# Fitting a minibinder to a bacterial HTH asnC-type domain-containing protein

This site poses a mixed chemical problem. Its helices and strands present greasy side chains alongside charges and backbone groups, so a binder has to cover the former without stranding the latter away from water. The target is a bacterial HTH asnC-type domain-containing protein, and the binder has 94 residues. Every structure and outcome here is computed, with none measured.

Target sequence: MRKRQTRKKMIDSIDCKIIRLLQKDGRIANTDIAKKIGISEATVRSRLDRLVREDYIQIVAVSNPMKLGFKIVGNIRVYVEIKKMDLIVKKLQKLKCLWFIVQSTGGTGIDTEFVVRDMDELNDLIYEKINRIDGVIRTETSLFLKYIKRQYDWGTALE

Starting binder: MSEKKIRVLEIYASKEKWEKIKRRVERSGIAPLASFKINGREYLAFLKLTDGEASLNVYAFDEEEGELELVGSKPVDLSEYTEEFHVELEVEVQ

This is the structural model for those sequences.
Amino acid sequence: MRKRQTRKKMIDSIDCKIIRLLQKDGRIANTDIAKKIGISEATVRSRLDRLVREDYIQIVAVSNPMKLGFKIVGNIRVYVEIKKMDLIVKKLQKLKCLWFIVQSTGGTGIDTEFVVRDMDELNDLIYEKINRIDGVIRTETSLFLKYIKRQYDWGTALE
Amino acid sequence: MSEKKIRVLEIYASKEKWEKIKRRVERSGIAPLASFKINGREYLAFLKLTDGEASLNVYAFDEEEGELELVGSKPVDLSEYTEEFHVELEVEVQ
Repeated sequence: MRKRQTRKKMIDSIDCKIIRLLQKDGRIANTDIAKKIGISEATVRSRLDRLVREDYIQIVAVSNPMKLGFKIVGNIRVYVEIKKMDLIVKKLQKLKCLWFIVQSTGGTGIDTEFVVRDMDELNDLIYEKINRIDGVIRTETSLFLKYIKRQYDWGTALE
Repeated sequence: MSEKKIRVLEIYASKEKWEKIKRRVERSGIAPLASFKINGREYLAFLKLTDGEASLNVYAFDEEEGELELVGSKPVDLSEYTEEFHVELEVEVQ
């Protein structure tokens, strides 16, 4: 007897077309999507609701935080004791100014990106928060000077 | 009418404060030192450590473009107590 877990839903070619249209224009109307793909607006709405609910996509504005009052933006690489990785990740996830957190290859590193308003918030983030987490060995911080390219229109690799 | 002038940024540190700054930059690659405004424009000064070389870098914040522009940089020797940091800045004034 074969043991199988319940299969997760997969996105199909219609879902992929919806995703690609939204990546080009996040404000495209459901009626225009329906026309371009050749399906009903009700189907577009149903598929879109599922894509959002199941975390295939987020429909949000992407901003330049430095124009929105975050004077200091950048990344922090966090070097960790590997045995404490799970605890460290949980504590980092609670830090709201870390909008991006990923575990990467090449050792025990965690890569983050942050937005803060000023130098006091940066000092607090690094020295009072991140560096005080048990198991954090050291950090490396880089400031972003300007955005050269910020495009999120890579489609899907599924079709 | 706007014009550009050279300003000198001076930052003083006690030995205790300098040791704290040194420890921070060695542990994190960066240490915030000061922020200030000249003619409404904000400036941010950091000690930066890259590949064993430290420098005092000052950036001007361009709110309209959403960018930081390097406007002054000077090497710093972390092996010795530095009571006073100096750097020349190119600053627009009215």

Each mutant is built on and compared with the reference, the best design so far. Mutations are always in the binder, and residues numbered above 94 always belong to the target.

## G to N at position 29

The binder's loop residue G29 only grazes T139. Predicted binding is improved, and this mutant becomes the reference. N29 rests against E140 and hydrogen bonds to the T141 backbone, probably supplying a grip on that strand that glycine lacks.

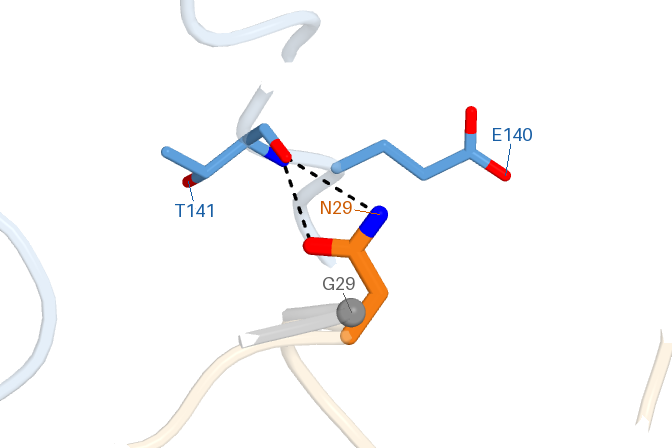
G to N at position 29, with the old side chain gray, the new one orange, and target E140 and T141 blue. Here and below, any dashes link polar atoms that lie close in one sampled model; the text follows the consensus of the predictions, so the two can differ.

## A to P at position 34, L to A at 44, F to H at 61, E to A at 67

A34 skims M119, L44 covers target I72 and M119, F61 meets target M66 and K71, and E67 lies against K146. The mutant comes out behind in the prediction. A44 loses I72, and H61 gives up M66 while bonding to the K71 backbone. Thinner hydrophobic cover may be responsible, as may proline in a strand.

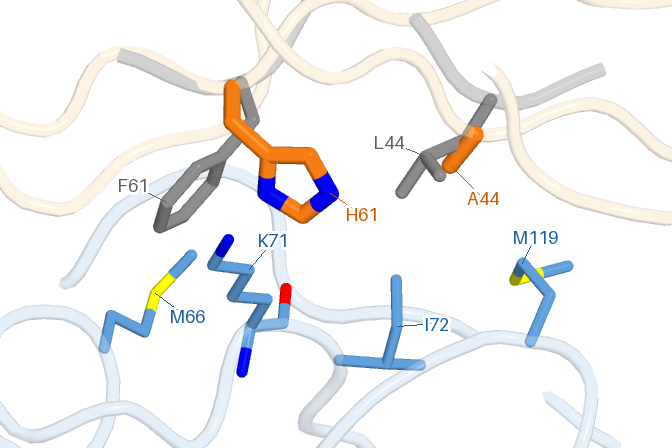
L to A at position 44 and F to H at 61, with target M66, K71, I72 and M119.

## E to S at position 3

E3 sits in a loop without lasting target contact. Predicted binding is essentially unchanged, so the reference stays. Serine finds no partner either.

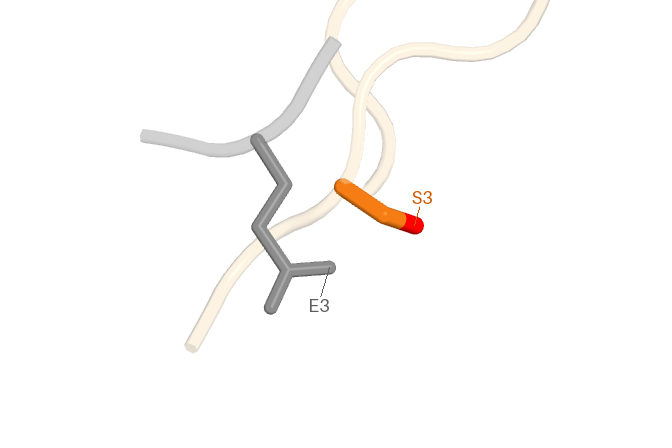
E to S at position 3, with no target residue nearby.

## R to P at position 27, P to E at 32, E to Y at 64, L to V at 68

R27 bonds to the N131, V136 and T139 backbones. P32 touches M119, E64 brushes target K67, and L68 contacts target M66 and L145. Predicted binding is greatly reduced. P27 keeps only the T139 bond, binder S28 loses its hydrogen bonds, and V68 loses M66. Proline plausibly distorts the helix, though its effect is not isolated.

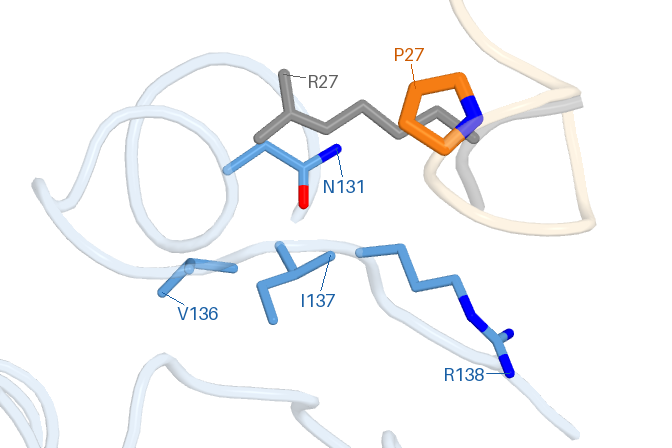
R to P at position 27, with target N131, V136, I137 and R138.

## E to D at position 63

E63 lies at the fringe of target K67. The prediction is about level, and the mutation is not kept. Aspartate preserves the charge and the marginal contact, while binder K48 gains a bond to the T141 backbone without evident benefit.

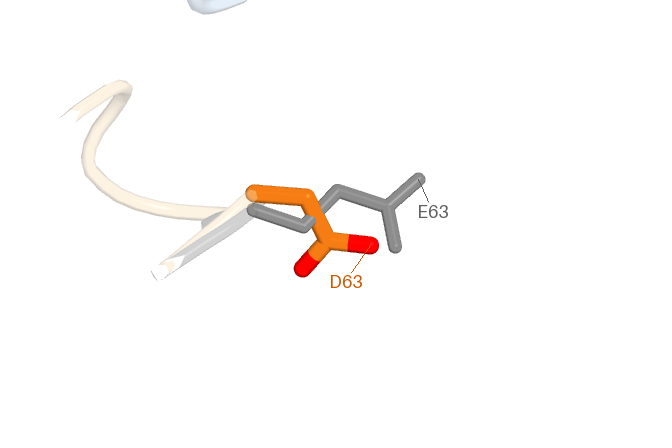
E to D at position 63, with no target residue close enough to draw.

## R to W at position 24, A to E at 31, P to R at 32, E to A at 64

R24 bonds to N123 and leans on Y127, and P32 touches M119. A31 and E64 graze target Y127 and K67, respectively. The combination is expected to hurt. W24 contacts Y127 and N131 but lacks the N123 bond, and neither E31 nor R32 holds a contact. A looser fit to the target helix is a likely cause.

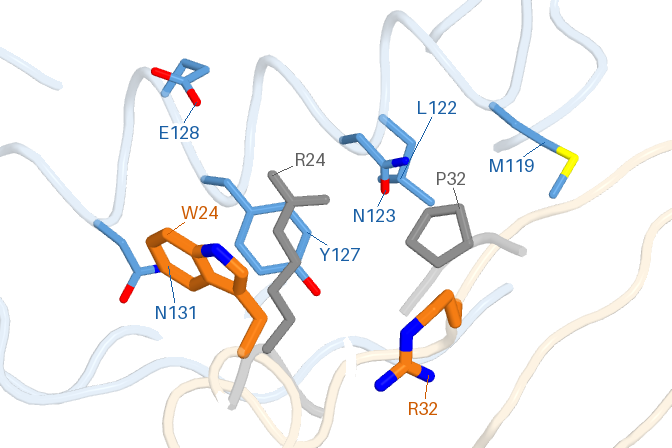
R to W at position 24 and P to R at 32, near target M119, N123, Y127 and N131.

## P to T at position 32, L to Y at 44

Both strand residues touch M119, and L44 also reaches target I72. The pair is predicted to improve binding and is carried forward. Those contacts survive, T32 adds a hydrogen bond to N123, and binder F46 reaches L122. The threonine hydroxyl, a more regular strand or the broader tyrosine could each contribute.

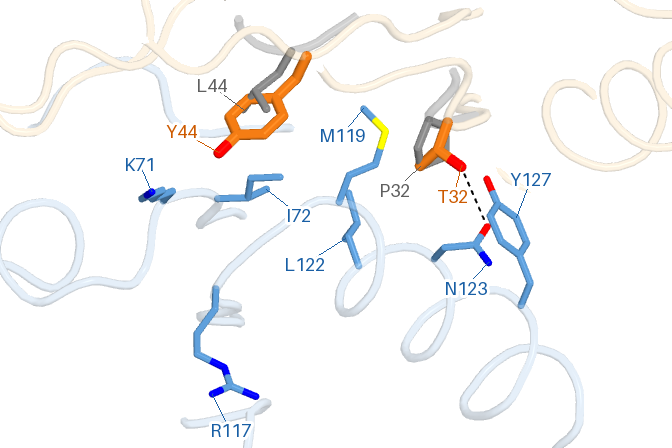
P to T at position 32 and L to Y at 44, near target I72, M119, L122 and N123.

## E to A at position 42, L to P at 68

E42 forms a salt bridge with target K71, and L68 pairs backbone to backbone with L145. This mutant is inferior by the score. Both interactions vanish, as fits alanine's lack of charge and proline's lack of an amide hydrogen. Either loss could explain the result.

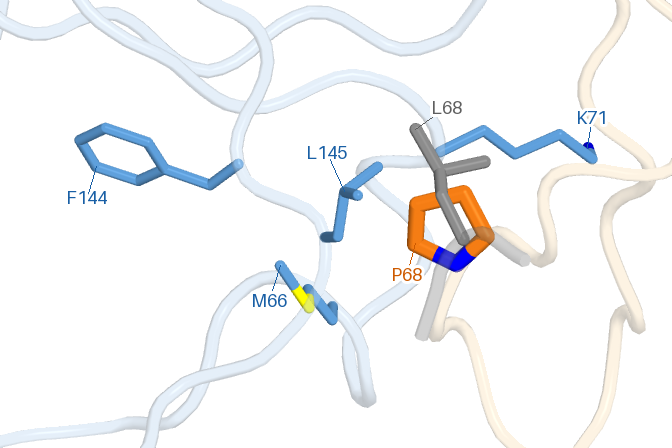
L to P at position 68, with target M66, K71, F144 and L145.

## R to K at position 24, A to S at 34, F to W at 61, E to I at 67

R24 engages N123 and Y127, A34 skims M119, F61 covers target M66 and K71, and E67 meets K146. Predicted binding is reduced. The replacements keep these partners, so their own contacts explain little. Elsewhere, binder S35 loses M119 and Y44 loses target I72, suggesting a shifted fit.

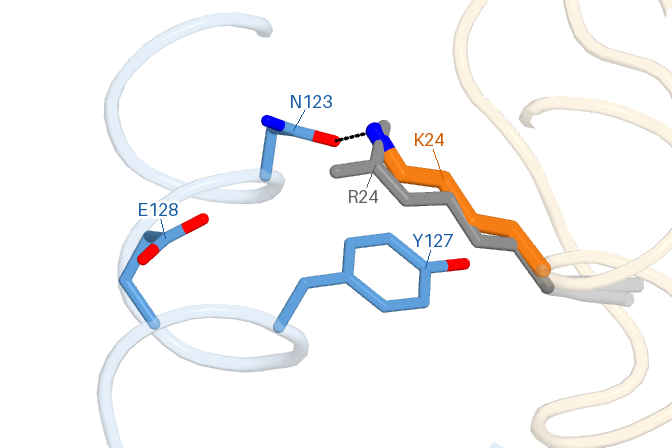
R to K at position 24, with target N123, Y127 and E128.

## F to V at position 36

F36 is a strand residue with no persistent target partner. The mutant roughly ties in the prediction and is set aside. Valine likewise stays out of the interface.

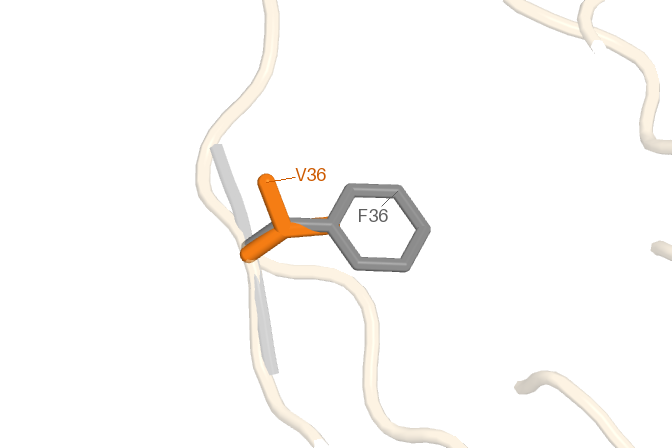
F to V at position 36, with no target residue in range.

## N to Y at position 29, F to Y at 61, E to D at 65, E to F at 67

N29 bonds to the T141 backbone, F61 covers target M66 and K71, E65 brushes target K67, and E67 meets K146. This set comes out far behind in the prediction. Y29 still touches E140 but drops the T141 bond, and binder R27 loses its pairing with T139. Y61 trades packing against M66 for a bond to its backbone. Weaker attachment along the target strand may be the main cost.

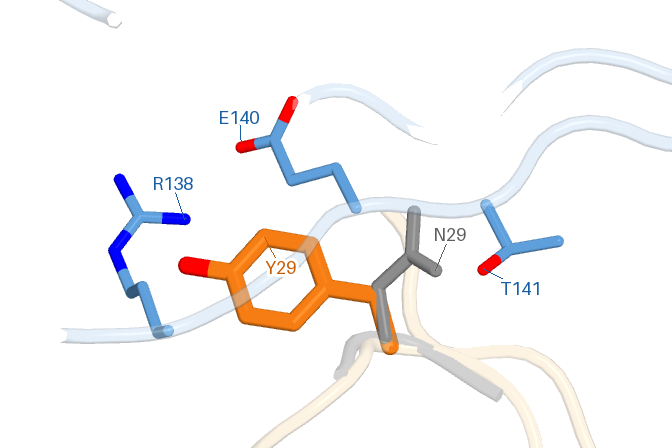
N to Y at position 29, with target R138, E140 and T141.

## F to M at position 46, K to W at 48, V to L at 76, E to G at 83

F46 contacts M119, L122 and L143, and K48 bonds to the T141 backbone. V76 and E83 lie outside the interface. The mutant is superior by the score, and all four mutations enter the reference. M46 retains M119 and L143, while W48 lies across T141 and L143. A broad ring beside a flexible methionine may cover this patch better, although the loop changes, still without contacts, could matter too.

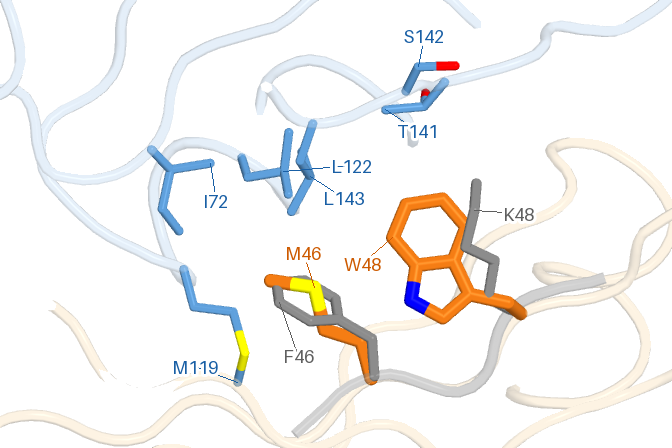
F to M at position 46 and K to W at 48, near target M119, L122, T141 and L143.

## R to V at position 24, R to Q at 27, N to D at 29, E to W at 64

Here R24 bonds to N123 and forms a salt bridge with E128, while R27 reaches the N131, V136 and I137 backbones. N29 bonds to T141, and E64 grazes target K67. The changes are predicted to impair binding severely. V24 and Q27 lose all of those arginine bonds, a likely cost. D29 keeps its bond but puts negative charge beside E140, and W64 remains peripheral.

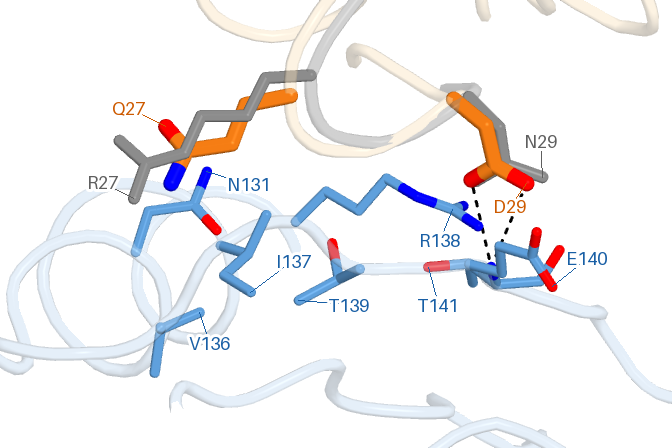
R to Q at position 27 and N to D at 29, with target N131 and V136 through T141.

## A to W at position 31

A31 makes only glancing contact with Y127. The mutation is expected to hurt. W31 presses against N123 and Y127, but binder M46 loses M119, W48 loses T141, and R24 approaches the like charge of R132. The added bulk seems to disturb the fit elsewhere.

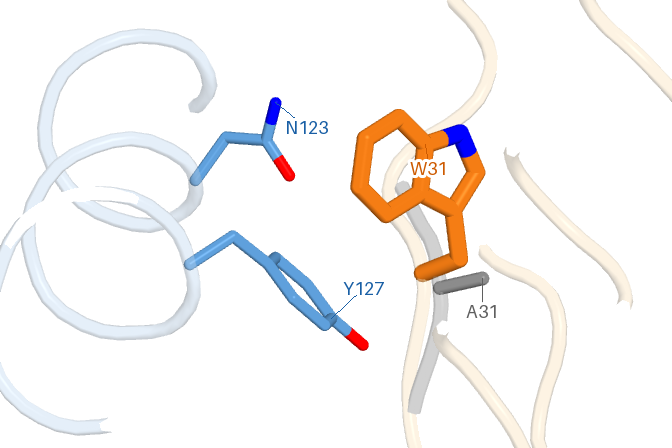
A to W at position 31, with target N123 and Y127.

## I to L at position 30

I30 hydrogen bonds to Y127 through its own backbone. Predicted binding is effectively unchanged, and isoleucine stays. L30 keeps that bond and touches I126 and T141, perhaps offset by binder W48 losing T141.

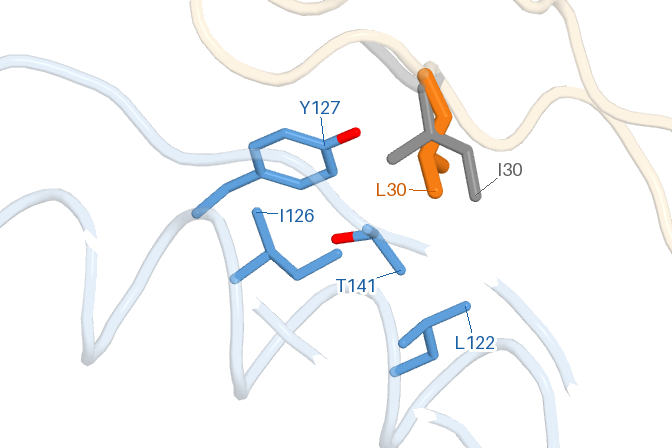
I to L at position 30, with target L122, I126, Y127 and T141.

## I to G at position 30, Y to V at 44, E to K at 67, L to M at 68

I30 bonds to Y127, Y44 covers target I72 and M119, E67 meets K146, and L68 contacts L143 and L145. The mutant is far inferior by the score. Backbone bonds persist, but V44 loses I72 and M68 loses L143. Glycine may also loosen the strand, and the new lysine may repel K146.

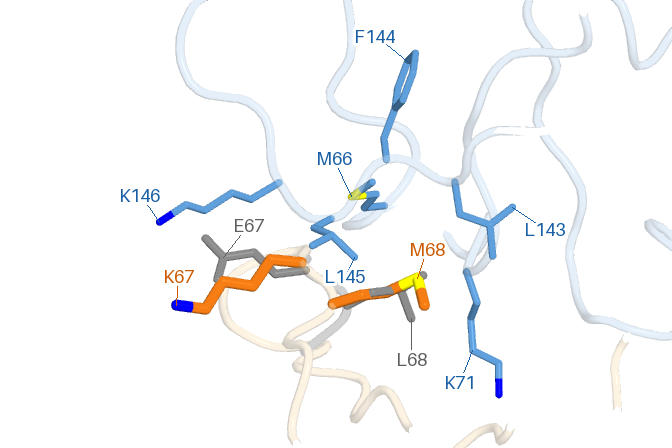
L to M at position 68 and E to K at 67, near target L143, L145 and K146.

## E to H at position 65, L to M at 68

E65 skims target K67, while L68 touches L143 and pairs with L145. The prediction hardly moves, and the reference stands. H65 stays marginal, and M68 holds L145 but loses L143. This suggests that methionine alone does not explain the previous mutant's drop.

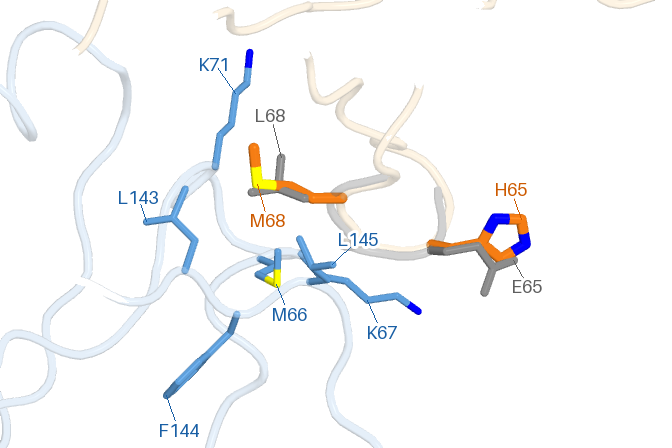
L to M at position 68 and E to H at 65, near target K67, L143 and L145.

## What this target wants from a binder

The best design carries N29, T32, Y44, M46, W48, L76 and G83. It comes out far ahead of the start in the prediction, with a confidently modelled interface.

Final binder: MSEKKIRVLEIYASKEKWEKIKRRVERSNIATLASFKINGREYYAMLWLTDGEASLNVYAFDEEEGELELVGSKPLDLSEYTGEFHVELEVEVQ

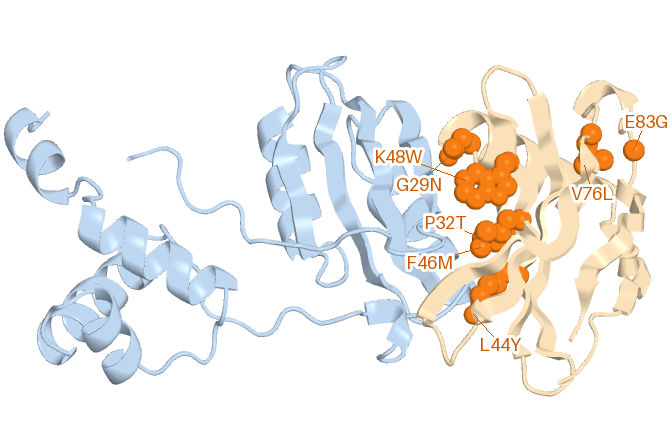
The final complex, with the target pale blue, the binder pale orange and side chains that differ from the start as orange spheres.

On the polar side, the predictions favor long hydrogen bond donors: binder R24 facing N123 and E128, and R27 facing the backbone of N131, V136 and I137. Small polar residues complete the network, with S28 bonding to N131 and T139, N29 to T141, and T32 to N123. Only N29 has its predicted benefit isolated by a single mutation.

On the hydrophobic side, they favor substantial side chains at binder positions 44, 46, 48 and 61, covering target M66, I72, M119 and L143. The favored design also keeps E42 against target K71, Y59 against L145, and a residue at 68 that can pair with the L145 backbone.

They disfavor tryptophan at 31 and combinations that remove the arginines, shrink position 44, or put proline into the contacting helix or strands. Isolated changes away from the interface or at its fringe make little predicted difference.